Designing a minibinder for a Pseudomonas HxlR-type protein

The binder covered two neighboring areas of the target, an HTH hxlR-type domain-containing protein from Pseudomonas. One was a largely nonpolar helical surface edged with lysines. The other ran from an arginine-bearing helix into a glycine-rich loop.

Target sequence: MTEEHSFNDTGECHQDTAECQRVRETLARVGDKWSVLIIMRLADAPHRFNELRRVIGGISPRILTLTLRGLERDGLITRTAYDTVPPSVEYKITELGLSLKQAVILLGKWAIDNQEPVHKARELFYKRDPANKAE

Starting binder, 91 residues: SERDELLFIIILLYDPKPSVFDELREKFANNPEAKALIAQAEEIHDKMNAILKRVIEGKYSYEEMKAEYAKAMKLNAEVVDLYDQILALPQ

Structure prediction before any mutation:
Amino acid sequence: MTEEHSFNDTGECHQDTAECQRVRETLARVGDKWSVLIIMRLADAPHRFNELRRVIGGISPRILTLTLRGLERDGLITRTAYDTVPPSVEYKITELGLSLKQAVILLGKWAIDNQEPVHKARELFYKRDPANKAE
Amino acid sequence: SERDELLFIIILLYDPKPSVFDELREKFANNPEAKALIAQAEEIHDKMNAILKRVIEGKYSYEEMKAEYAKAMKLNAEVVDLYDQILALPQ
């Protein structure tokens, strides 16, 4: 049996605090495919906005902008504006972002390694009770 | 491994039922030039998806997977260019 602990102190149970909210938001980041894709591509090299569009694929400029803002707000990436003509912006992963990538990779590996058992469990669920399909 | 990471990226990118083209068709319903470009973008996106799907379903080495990913991203660059052309048209 595992004790429920906060990330602050092993002896304290957290209420619904700002700390718990930040933990939940970080966990939600791991579940956001655009955030994960951006982190994965920036881990390889810094990129400009339009370069990210081309290496991620399938992302609208609006979603890319919103996701980059959230990642910057969370300290997972940095944004550097250069005084060029025209002005240019480059995004780069932080050490915090690289550490989150390590957790994301482990979850991704689990998902890949276990997709077949999950598939079989899903098949059994729907075969066991046809009402589960909600036909 | 680098192979597992790339496979993970490919799995996340694969979107068999993208909503973006239906949204664009709705926004540009009264512009025949836009409708033609949207159809073209969707066809190219379908080709990109076919590549991603084959890699997901196949047993590709890392080098093979990198080559297929590069082909998919070339197609994505064409979709991005078409998307920009569509958005420049009157609605």

The binder's first helix lay against target L37, M40, G108 and I112, while its fourth followed target R53 through P61. All structures were computed, and every binding outcome was judged from those models rather than measured. Each trial mutated the best binder so far, called the template, and was compared with it.

When L13Y and V80E were introduced, the predicted complex was weaker. In the first helix, L13 had rested against target L37, I56 and G57; tyrosine gave up G57 and added hydrogen bonds. In the fourth, E80 turned a nonpolar contact with target R53 into a salt bridge. However, binder M73 lost target V55, and binder N76 lost its bonds to the R53 and R54 backbone, perhaps outweighing the gains.

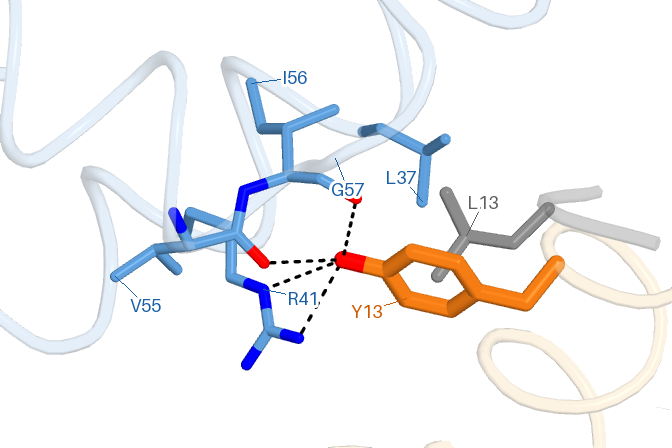
L13Y beside target L37, R41 and V55 to G57, with the old side chain gray, the new one orange and target residues blue. Throughout, dashed lines are the polar contacts of just the one model drawn; the text follows the consensus of the predictions, so the two can differ.

The F8W and D81Q variant had lower predicted affinity than the template. Tryptophan kept the first-helix phenylalanine's contacts with target V36, M40, V104 and G108, though binder I11 lost target I112. Neutral Q81, in the fourth helix, gave up the salt bridge to target R54. Either added bulk or lost charge could have been responsible.

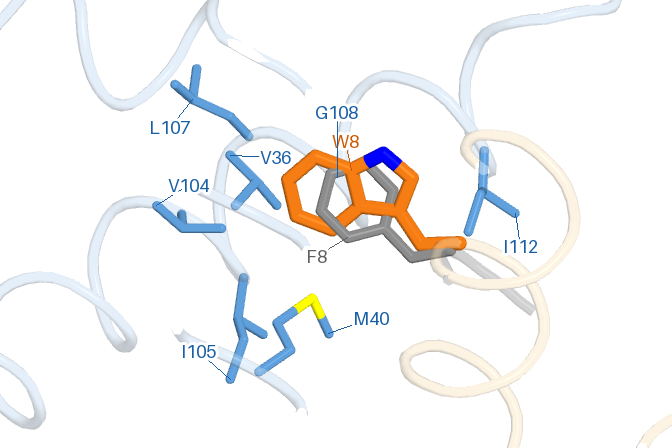
F8W among target V36, M40, V104, G108 and I112.

For the F8M variant, predicted affinity held steady. Methionine lost target V36 but still reached M40, V104 and G108, suggesting that this site did not require an aromatic ring.

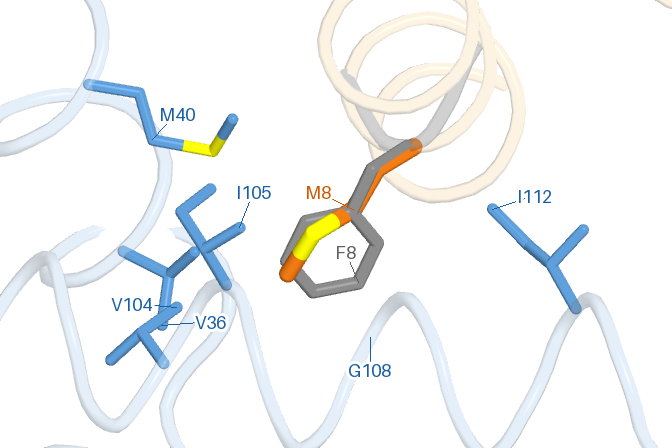
F8M near target V36, M40, V104 and G108.

Under M73I, the modelled affinity hardly moved. Both side chains reached from the fourth helix to target V55, so one sizable nonpolar residue apparently stood in for the other.

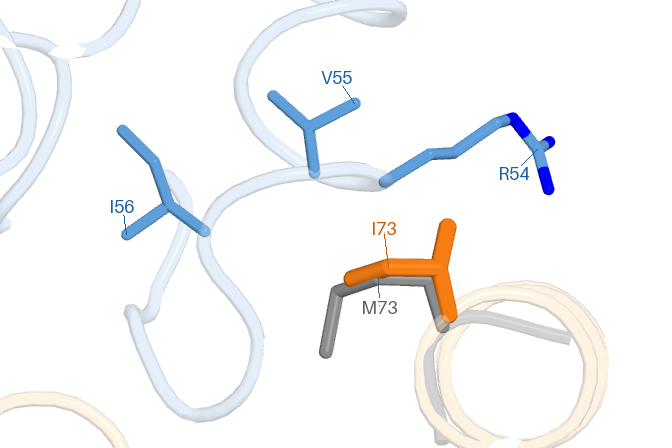
M73I beside target R54, V55 and I56.

With I9L and Y83A, the predicted strength of binding persisted. I9 had touched target L37, M40 and R41, whereas leucine kept only R41. Alanine removed the ring that had leaned on target P61. Losing these contacts together had little apparent cost.

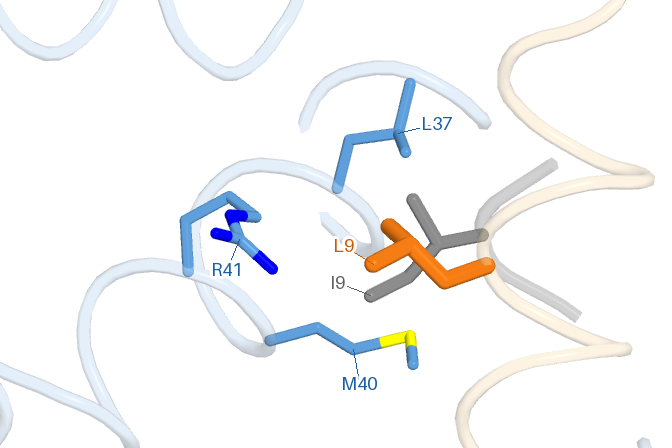
I9L near target L37, M40 and R41.

As I read the models, E5D with Y69I was a loss for binding. The shorter aspartate in the first helix kept target I105 but lost M40 and the salt bridge to K101. Isoleucine, lacking tyrosine's hydroxyl, dropped the hydrogen bond to the target V55 backbone and only grazed R41. The two costs could not be separated.

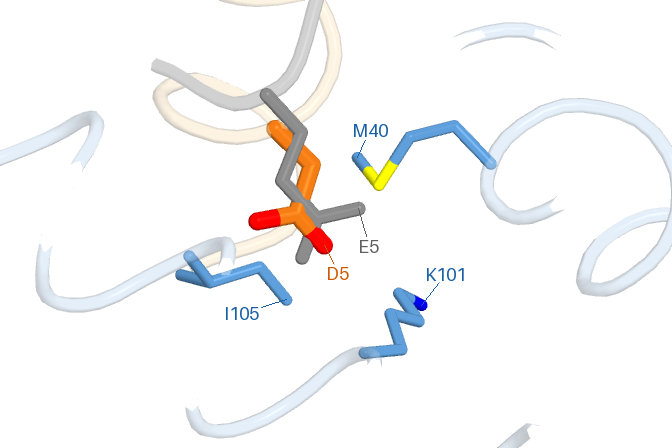
E5D near target M40, K101 and I105.

When L12Y and L13K were introduced, the predicted complex was much weaker. Y12 stayed against target V36 and L37, but traded a backbone hydrogen bond to K33 for a bond to the V30 backbone. K13 bonded to the target I56 backbone while abandoning leucine's nonpolar contacts. A positive charge so near target R41 may also have been unfavorable.

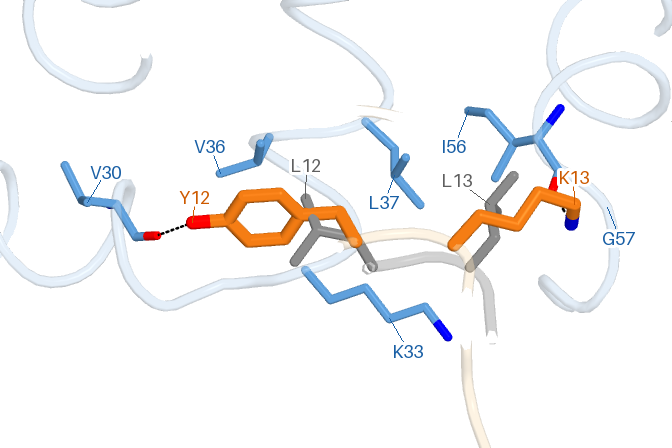
L12Y and L13K with target V30, K33, V36, L37, I56 and G57.

The L7N and L13F variant showed lower predicted affinity. Polar N7 scarcely reached target I112, which leucine had covered. F13 kept target I56 and G57 but lost L37, and binder N76 lost its bond to the target R53 backbone. Reduced nonpolar contact along the first helix was a plausible cause.

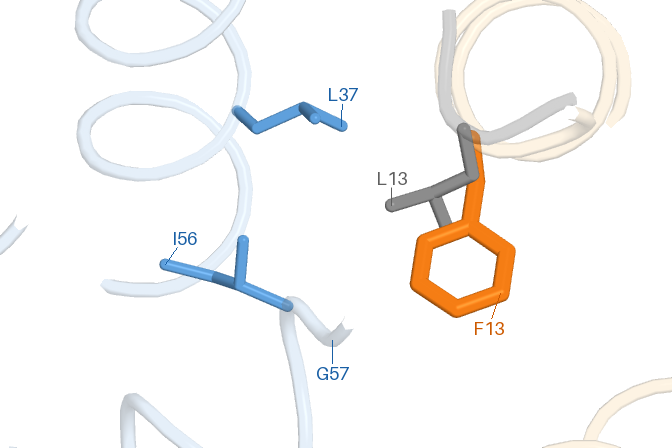
L13F beside target L37, I56 and G57.

For the F8Y and N76D variant, predicted affinity declined sharply. Tyrosine kept phenylalanine's contacts but brought a hydroxyl to a nonpolar site. N76 had hydrogen-bonded to the backbone of target R53, R54 and G58; aspartate, which cannot donate to backbone carbonyls, lost all those bonds. Binder M73 and D81 also lost their target partners.

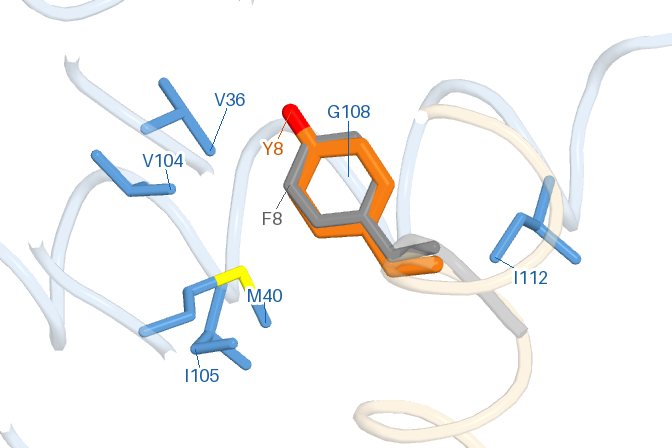
F8Y among target V36, M40, V104 and G108.

Under L13Q, the predicted affinity moved upward, and this variant became the template. Glutamine retained contact with target L37 and I56 and added a hydrogen bond to the G57 backbone, while binder M48 also reached G57. A slender, neutral, polar side chain seemed to suit this boundary between nonpolar surface and exposed backbone.

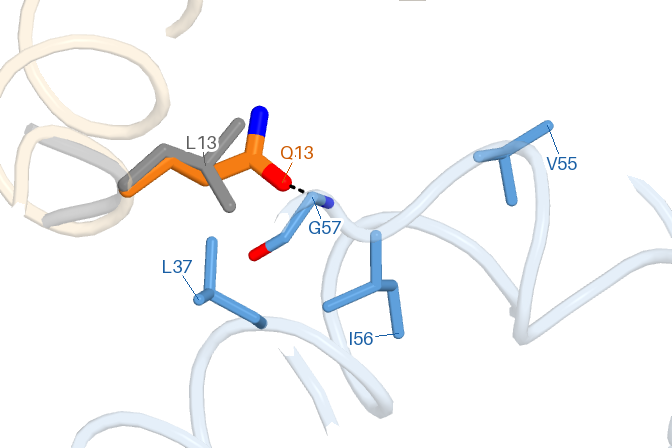
L13Q beside target L37, V55, I56 and G57.

With F8L and E43A, the predicted strength of binding grew, and both mutations were carried forward. Leucine kept target M40 and G108 but lost V36 and V104. Position 43, in the third helix, had no lasting target contact before or after. The contacts did not explain the gain, and neither mutation could be credited alone.

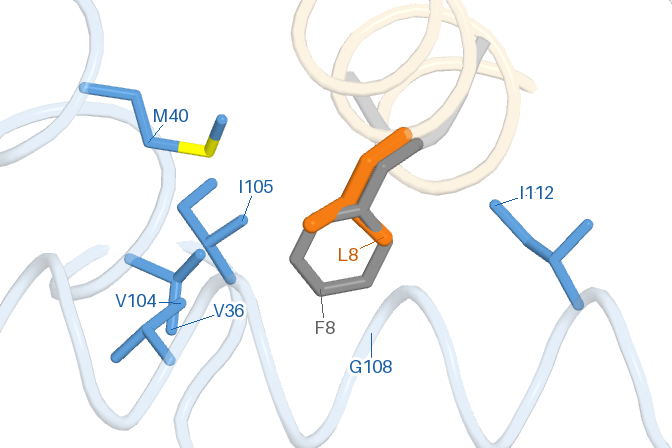
F8L near target V36, M40, V104 and G108.

By my reading of the predictions, L7M with N76D was a large loss for binding. Methionine preserved the contact with target I112. D76 again lost asparagine's backbone bonds, only skimming target R53 through G58, and binder Q13 lost its hold on target I56 and G57. The disruption around the loop made N76D the likelier cause.

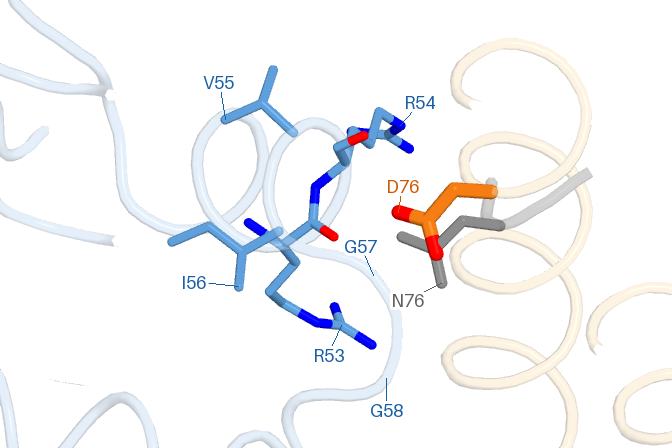
N76D along target R53 to G58.

When V20M and H45Y were introduced, the predicted complex was tighter, and the pair joined the template. Neither original residue had held a steady target contact. From the second helix, M20 reached target G58 and S60; from the third, Y45 met G58. Glycine leaves the backbone accessible, and the larger side chains probably helped by covering it.

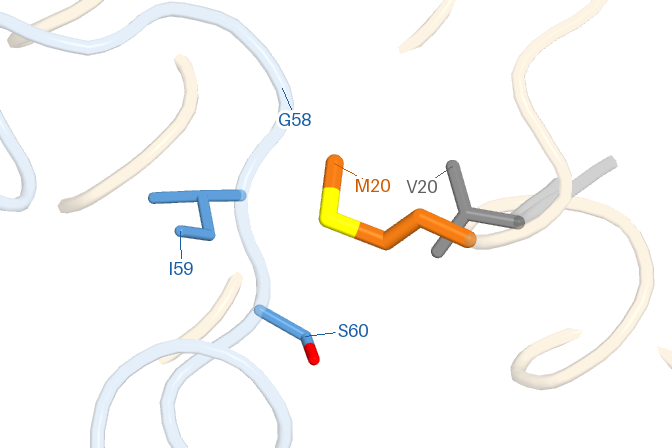
V20M beside target G58, I59 and S60.

The M73A and V80L variant had far lower predicted affinity. Alanine was too short to hold target V55, while L80 touched target R53 and R54 as valine had. Binder M20 and M48 also lost their contacts with the loop glycines. Since isoleucine had been tolerated at 73, lost bulk there was a reasonable suspect, though crowding by leucine remained possible.

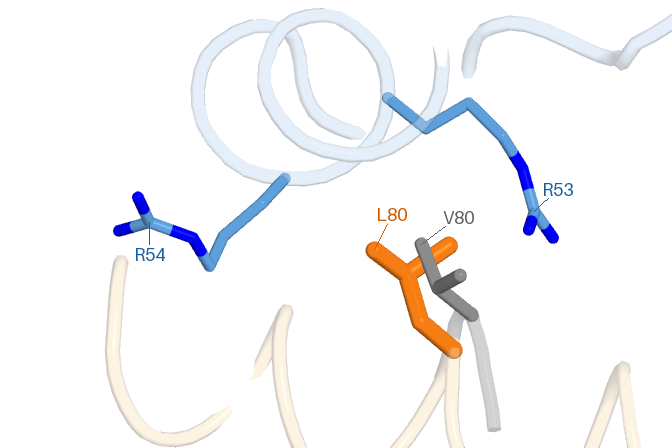
V80L beside target R53 and R54.

For the Y69H variant, predicted affinity held about steady. Histidine lost tyrosine's bond to the target V55 backbone, but binder Q13 switched its bonding from target G57 to V55 and I56. That may have compensated; either way, the tyrosine's bond appeared dispensable in this template.

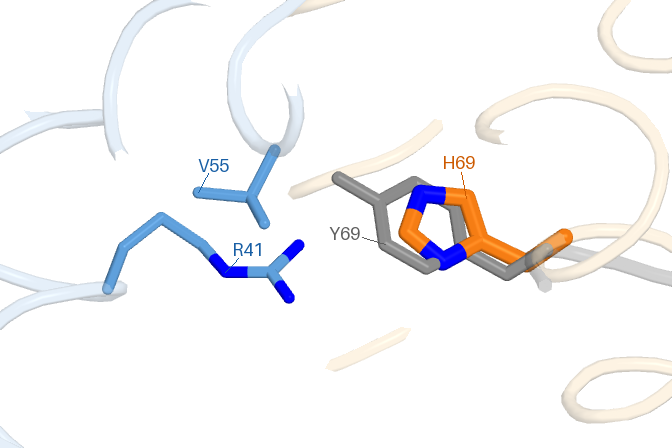
Y69H near target R41 and V55.

Under N76D and D81Q, the modelled affinity moved downward. D76 exchanged bonds to the target R53 and R54 backbone for one to G58, and Q81 lost the salt bridge to target R54. Each mutation had accompanied a predicted decline whenever it appeared, although neither was tested alone.

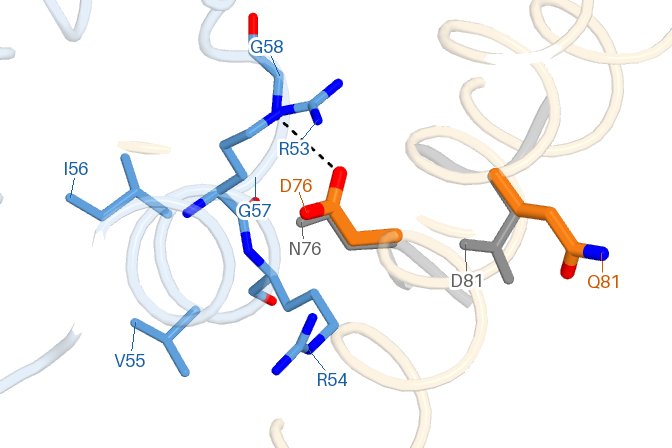
N76D and D81Q with target R53 to G58.

With Y60F, the predicted strength of binding persisted. This binder loop position made no steady target contact as either residue, so removing the hydroxyl left the interface essentially untouched.

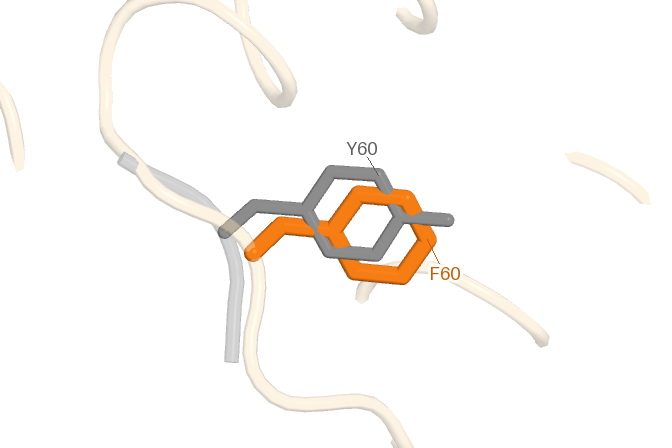
Y60F, with no target residue close enough to be drawn.

The best design carried F8L, L13Q, V20M, E43A and H45Y. It was predicted to bind far better than the starting binder, and its interface was modelled with confidence.

Final binder: SERDELLLIIILQYDPKPSMFDELREKFANNPEAKALIAQAEAIYDKMNAILKRVIEGKYSYEEMKAEYAKAMKLNAEVVDLYDQILALPQ

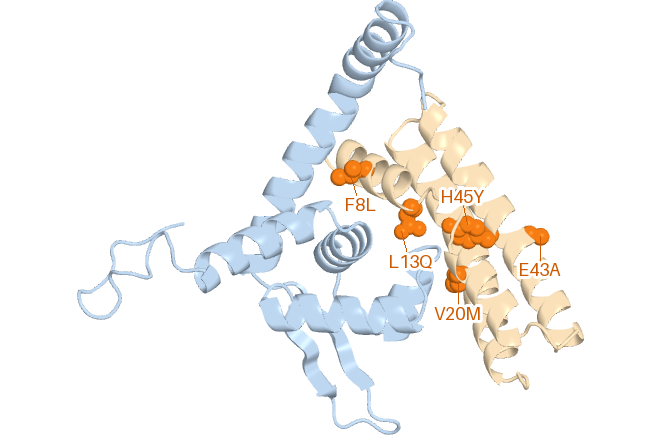
The final complex, with the target pale blue, the binder pale orange and side chains that differ from the start as orange spheres.

On the target's helical surface, the predictions favored nonpolar binder residues: L7 and I11 against target I112, L12 against V36 and L37, and a medium-sized side chain such as leucine at 8 against M40 and G108. Binder D4, E5 and D15 paired with the bordering target K109, K101 and K33.

Around the target's loop, the predictions favored glutamine at binder position 13 and asparagine at 76 to bond with exposed backbone, M20 and Y45 together to cover target G58, and a sizable nonpolar residue at 73 against target V55. Binder D81 and D84 met target R54 and R53. The changes to avoid, with the caution that each was tested only in pairs, were aspartate at 76, rings or lysine at 13, larger rings at 8, alanine at 73 and loss of the charge at 81. Despite this target's many basic residues, added acids were not favored at 76 or 80, where neutral side chains fit the modelled interface.